# Minibinder mutations at a helical surface of a DUF1822 protein

The binder covers a largely helical surface of a DUF1822 domain-containing protein from Cyanophyceae, where alanine, leucine and isoleucine side chains lie beside a charged patch of glutamates and arginines. The 69-residue minibinder meets it with its first two helices and their connecting loop. All structures and changes in binding described here come from computation, not experiment.

Target sequence: MIHHTTVSIEELVQEINTVNHAWKVASQIEIADSLTTIAQSLGNLKTRLQVRLLRSYAPEKVYLQLDLDTQGEELYGLILCEPVENYWNAAHLPVRIAQSVLTPQEIKKFTRI

Starting binder: MSEEALELYGYVANLFYKEGDKEQLEKFVKFLAEQGYSVEAVVSKVSYNGDYISSDELEELIEKFLEEN

The predicted pose of the binder on its target:
Amino acid sequence: MIHHTTVSIEELVQEINTVNHAWKVASQIEIADSLTTIAQSLGNLKTRLQVRLLRSYAPEKVYLQLDLDTQGEELYGLILCEPVENYWNAAHLPVRIAQSVLTPQEIKKFTRI
Amino acid sequence: MSEEALELYGYVANLFYKEGDKEQLEKFVKFLAEQGYSVEAVVSKVSYNGDYISSDELEELIEKFLEEN
């Protein structure tokens, strides 16, 4: 087990899922340009936290699983090996974004077969 | 916006501050003010959901945005 992070897995998973929920709420509110900026900010924060989680705890406690939508955008689910405070995952991360923020070697290492 | 959503955004505002994202924090505070919440309500929800930004600092940000409007 690796203990080099300043934030526990429980705290990170809670943060990621909370930010994801805030992003969904922001996406439901129709407000001019300031809302678009907020949704983008939340998405960027979510991705940063997901990368931190993966680099700190994958593949032993969290792993990437390729998810369904194959029509043009594939998603990685961040799957928890054991649930954390009733969360079974740390949301989704589009494959395109994952490839821009993680190395191919990291993606291979974090993905379970 | 519901009170539950305000608490959620209060939590996120504190997280932006913790991450050092002051520009994103300012955008977020402006968003909350534009939703029609009073300065006191926004300060309360952000301060209640974290200790990273002071109430004085937050009030200054909100007052700045209200002057522009």

Each round mutates the incumbent, the best binder design so far.

## The first helix, loop and adjoining positions

In round 1, combining Tyr9 to Phe, Val12 to Ser and Asp21 to Met appears beneficial to predicted binding. Position 9 loses hydrogen bonds to the backbone of target Ala22 and Ala26 but packs against both residues and Leu42, while Ser12 only grazes that leucine. Met21 trades a salt bridge with target Arg48 for packing against Asn44 and Leu45. Added nonpolar contact may explain the gain, and all three mutations carry forward.

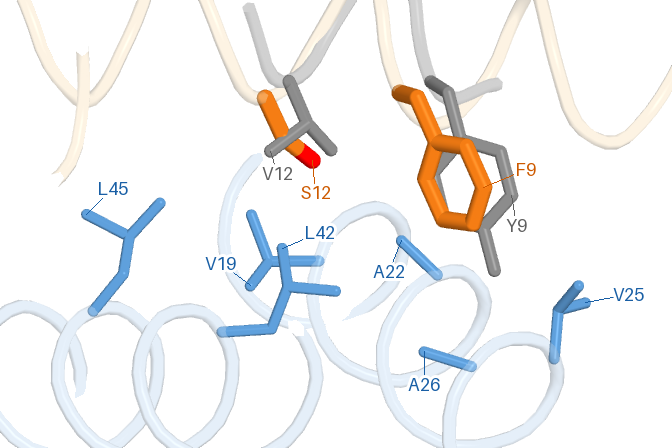
Tyr9 to Phe and Val12 to Ser (old side chains gray, new orange) with target Ala22, Ala26 and Leu42 (blue). In every panel, a dashed line is a polar contact in that particular model; the text goes by what most predictions agree on, which may be fewer bonds.

In round 2, the variant with Met21 to Glu and Phe31 to Leu is predicted to perform worse than the incumbent. Glu21 restores the bridge to target Arg48 at the expense of methionine's packing. Leu31 keeps target Ile38 but exchanges Leu35 for Thr37. Either loss could be responsible.

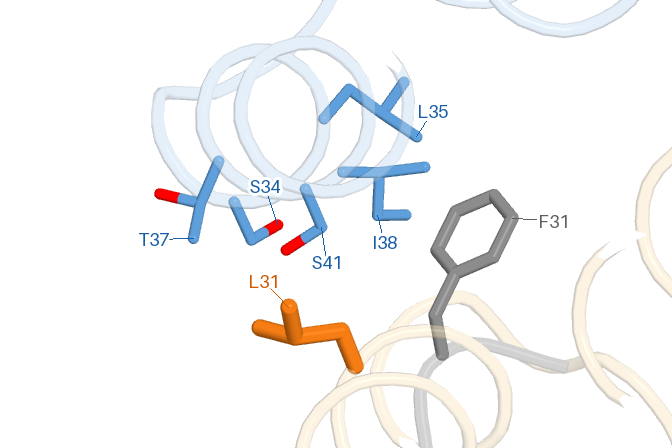
Phe31 to Leu with target Leu35, Thr37 and Ile38.

Round 3 evaluates Tyr11 to Ser, Glu19 to Asn and Met21 to Pro, which together severely hurt computed binding. The variant cannot be placed reliably, so only the former contacts offer clues. Serine probably cannot replace tyrosine against target Glu15 and Thr18, neutral asparagine cannot form salt bridges with target Arg48 and Arg52, and proline may distort the loop.

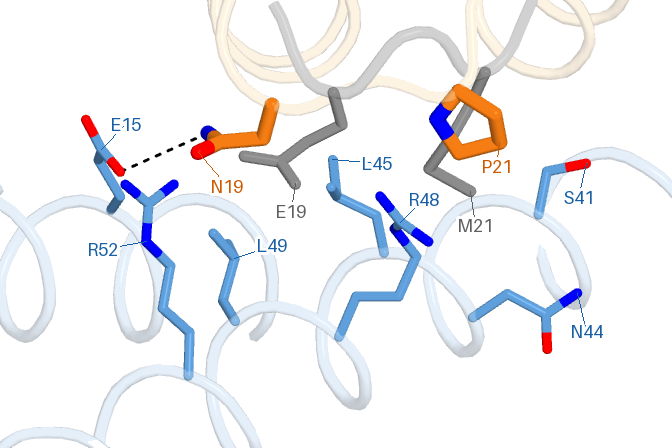
Glu19 to Asn and Met21 to Pro with target Leu45, Arg48 and Arg52.

For round 4, modelling suggests that Leu8 to Phe, Tyr11 to Asp, Leu15 to Ala and Lys18 to Asn leave affinity far lower. No dependable complex emerges. In the incumbent, binder positions 11, 15 and 18 all touch target Glu15, so the mutations may strip that glutamate of packing and a salt bridge while bringing a like charge close.

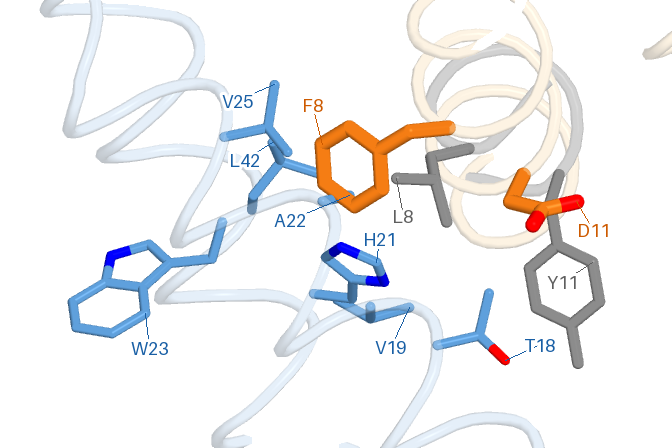
Leu8 to Phe and Tyr11 to Asp, overlaid on the incumbent's pose, with target Thr18, His21 and Ala22.

The round 5 mutant, with Leu8 to Phe, Phe9 to Gly and Met21 to Ile, is expected to bind much less avidly than the incumbent. Its placement is uncertain. Glycine removes the ring that covers target Ala22, Ala26 and Leu42 and may loosen the helix, although the other mutations could contribute.

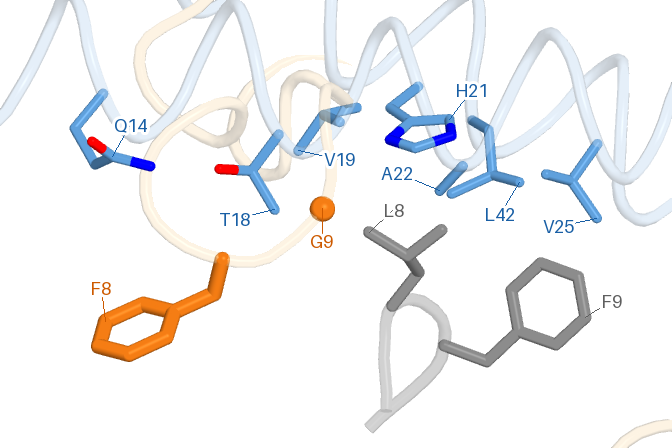
Leu8 to Phe and Phe9 to Gly, overlaid on the incumbent's pose, with target His21, Ala22 and Leu42.

In round 6, introducing Leu8 to Ile, Leu15 to Trp, Gln24 to Tyr and Phe28 to Ile is predicted to give a far weaker binder. Its contacts are unresolved. Tryptophan may be too large for leucine's place against target Glu15 and Leu45, and the other mutations also reshape packing side chains.

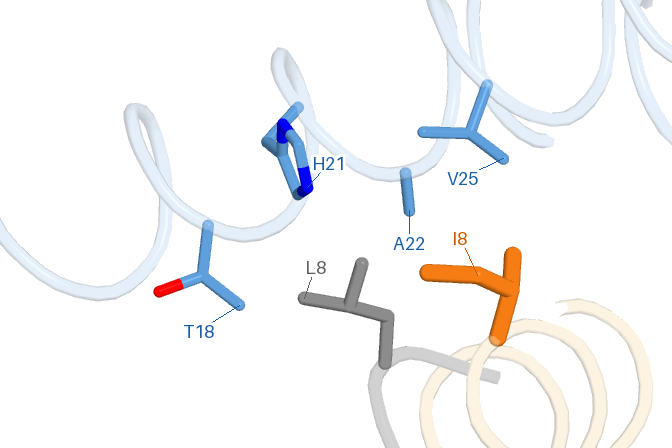
Leu8 to Ile with target His21 and Ala22.

In round 7, pairing Glu19 to Thr with Met21 to Trp appears highly detrimental to modelled binding. No clear binding mode results. Threonine lacks the charge that complements target Arg48 and Arg52, and a rigid indole may not fit where methionine meets target Asn44 and Leu45.

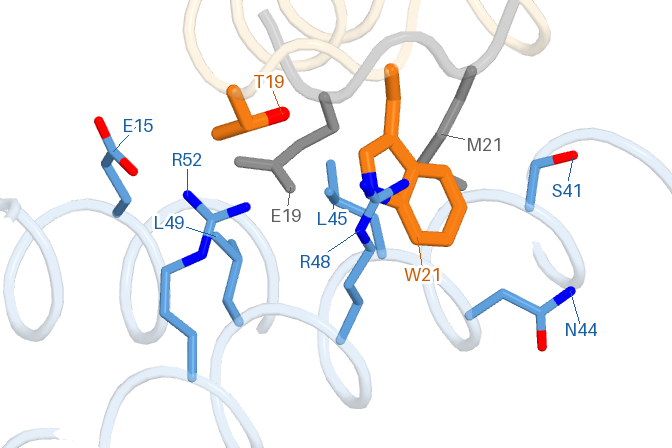
Glu19 to Thr and Met21 to Trp with target Asn44, Leu45, Arg48 and Arg52.

## Across the two contact helices

In round 8, the variant with Tyr11 to Leu, Phe16 to Leu and Gln24 to Asn is computed to perform far worse than the incumbent. Its orientation is unsettled. All three side chains shrink, plausibly thinning the packing on target Glu15 and Thr18 and around Ser41, Leu42 and Leu45.

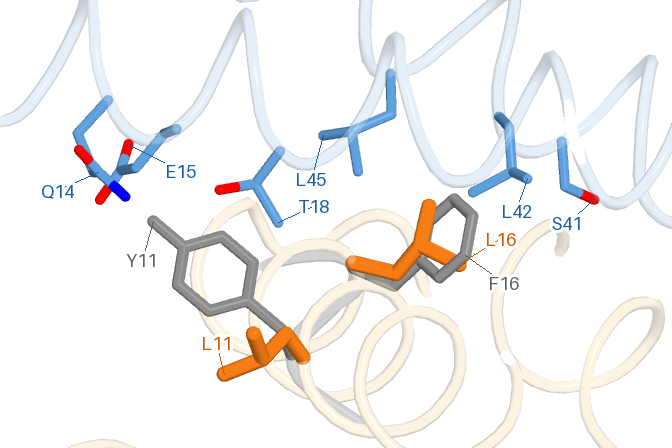
Tyr11 to Leu and Phe16 to Leu with target Glu15, Thr18, Leu42 and Leu45.

Round 9 tests Ala5 to Ile, Tyr11 to Lys, Gln24 to Asp and Lys27 to Gln, which together neither help nor hurt predicted binding appreciably. Ile5 gains packing on target Val25, and Asp24 hydrogen-bonds to target Ser41. Lys11 retains only target Thr18, and Gln27 loosens contact with target Thr37. Gains and losses may cancel, and the incumbent stays.

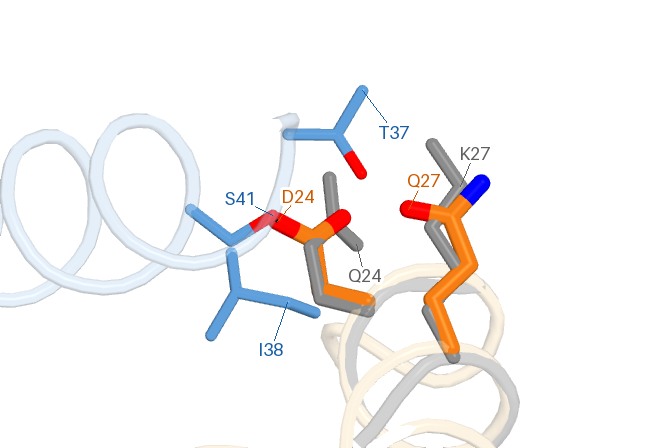
Gln24 to Asp and Lys27 to Gln with target Thr37, Ile38 and Ser41.

For round 10, the model suggests that Ala5 to Lys, Leu8 to Met, Ser12 to Asp and Phe16 to Tyr lower affinity sharply. No trustworthy structure is available. Binder positions 12 and 16 both face target Leu42 and Leu45 in the incumbent, where burying a carboxylate or an extra hydroxyl could be costly.

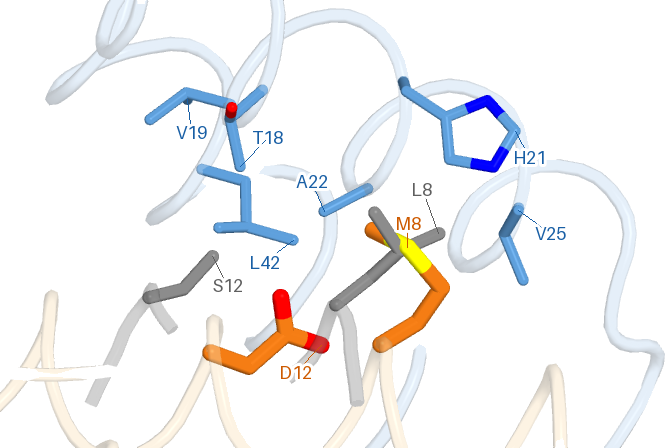
Leu8 to Met and Ser12 to Asp with target Val19, Ala22 and Leu42.

The round 11 mutant, with Lys18 to Arg and Lys27 to Gln, is expected to bind more avidly than the incumbent. Arg18 preserves the salt bridge to target Glu15, despite approaching the like charge of target Arg52. Gln27 replaces packing on target Thr37 with a hydrogen bond to Ser41, which it lacks alongside binder Asp24 in round 9. Both mutations are kept, although their contributions cannot be separated.

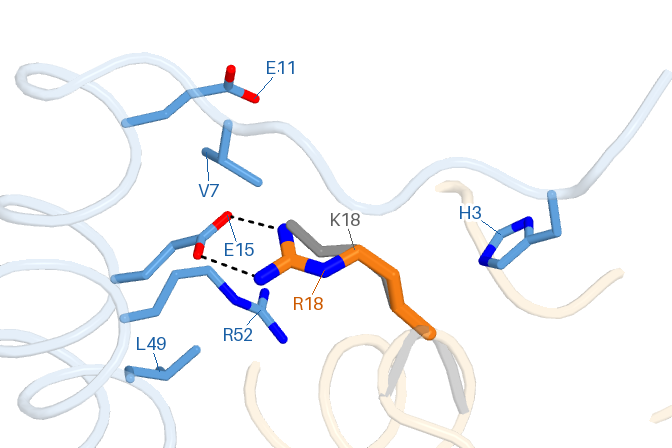
Lys18 to Arg with target Glu11, Glu15 and Arg52.

In round 12, introducing Glu4 to Ile, Arg18 to Ile, Phe31 to Asp and Glu34 to Ser is predicted to weaken binding greatly. The resulting geometry is unreliable. Isoleucine at 18 cannot bridge to target Glu15, and Asp31 substitutes a charge for the ring against target Leu35 and Ile38. These changes probably outweigh those at 4 and 34, which make only glancing contact in the incumbent.

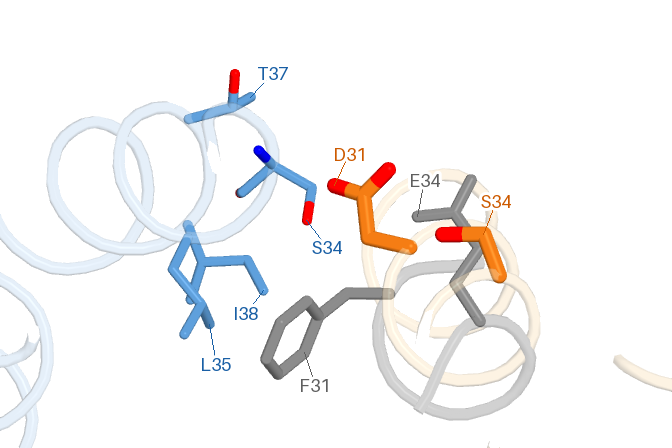
Phe31 to Asp and Glu34 to Ser with target Ser34, Leu35 and Ile38.

## The contact face and its supporting scaffold

In round 13, combining Glu4 to Lys, Gln24 to Glu and Leu61 to Val appears largely inconsequential for predicted binding. Position 4 still brushes target His21, position 24 still rests on target Ser41, and position 61 stays out of steady contact. The incumbent is retained.

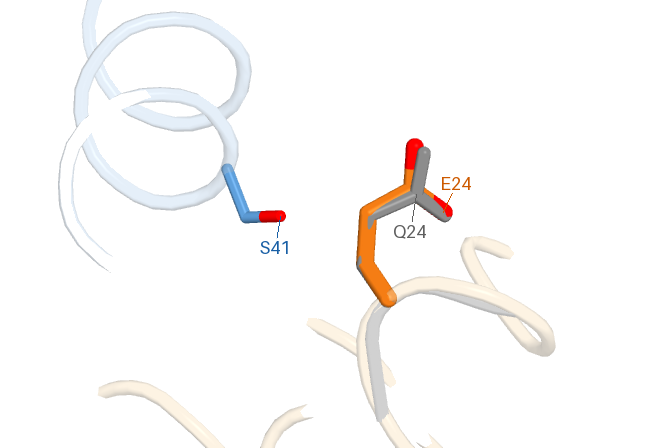
Gln24 to Glu with target Ser41.

In round 14, the variant with Phe16 to Met, Leu25 to Ala and Glu59 to Gln is predicted to outperform the incumbent, and replaces it. Met16 meets target Ser41, Leu42 and Leu45 as phenylalanine does, perhaps fitting them more flexibly. Positions 25 and 59 make no lasting contact but could act indirectly. Target Arg48 gains packing from binder Met21 and loses its bridge to binder Glu19.

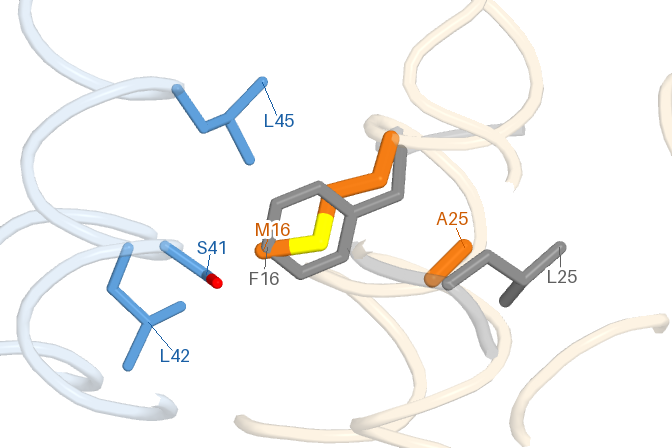
Phe16 to Met and Leu25 to Ala with target Ser41, Leu42 and Leu45.

Round 15 evaluates Glu3 to Met, Lys22 to Phe, Phe28 to Leu and Ser44 to Glu, which help computed binding and are carried forward. Leu28 keeps target Ile38 but gives up Ser41 and Leu42, and the other three positions have no persistent target partners. The contacts do not explain the gain.

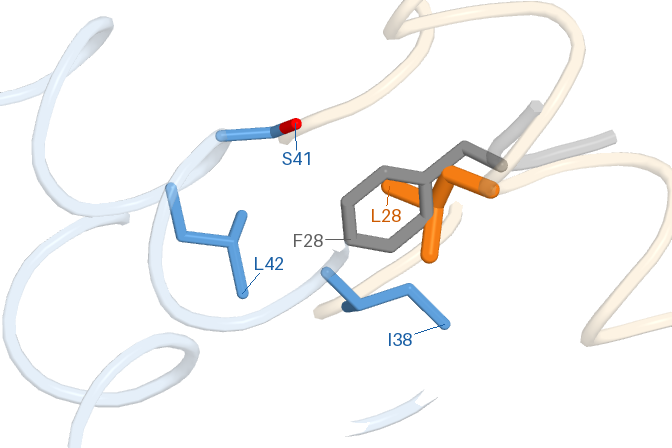
Phe28 to Leu with target Ile38, Ser41 and Leu42.

For round 16, modelling suggests that Gln35 to Asn, Asn49 to His and Phe65 to Tyr leave affinity far below the incumbent's. None touches the target consistently before or after mutation, so direct contacts cannot account for the loss. An effect on the binder's fold is possible.

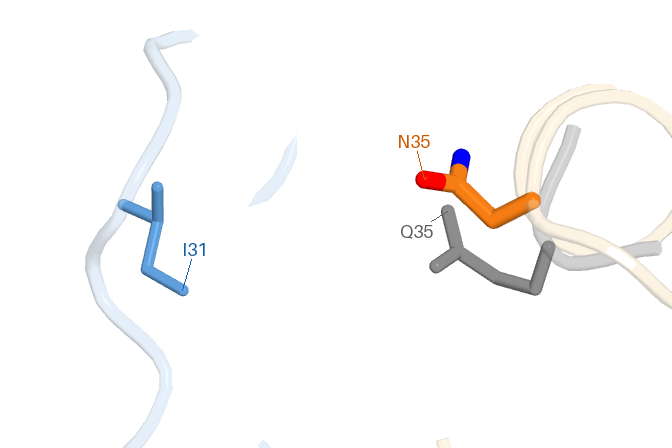
Gln35 to Asn with target Ile31.

## The interface as a whole

The round 15 design is the best overall, with a confidently modelled interface and far better predicted binding than the start. It accumulates the mutations of rounds 1, 11, 14 and 15.

Final binder: MSMEALELFGYSANLMYREGMFEQAEQLVKFLAEQGYSVEAVVEKVSYNGDYISSDELQELIEKFLEEN

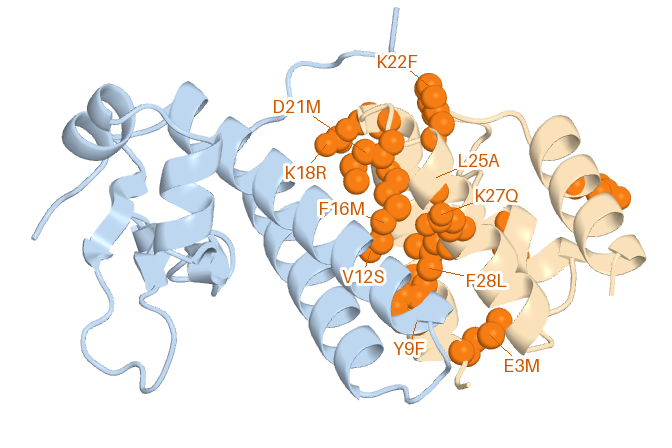
The final complex, with the target pale blue, the binder pale orange and side chains that differ from the start as orange spheres.

The predictions favor a mostly nonpolar contact face. Binder Leu8 and Phe9 cover the target around Ala22, with the ring also reaching Val25, Ala26, Ile29 and Leu42. Binder Leu15 and the flexible Met16 and Met21 gather on target Leu45, while binder Leu28 and Phe31 share target Ile38. Binder Tyr11 lies against target Glu15 and Thr18.

At the charged patch, they favor a cation at binder position 18 for target Glu15 and a carboxylate at 19 for target Arg48 and Arg52, both bridged in the final model. Binder position 24, against target Ser41, accepts glutamine or an acidic residue in the combinations tried.

Because every round combines mutations, these preferences are inferences. With that caveat, the predictions argue against removing the charges at binder positions 18 and 19, placing acids at 12, 21 or 31, losing the ring at 9, or inserting tryptophan at 15 or 21. Even positions without steady target contacts cannot be assumed free to change.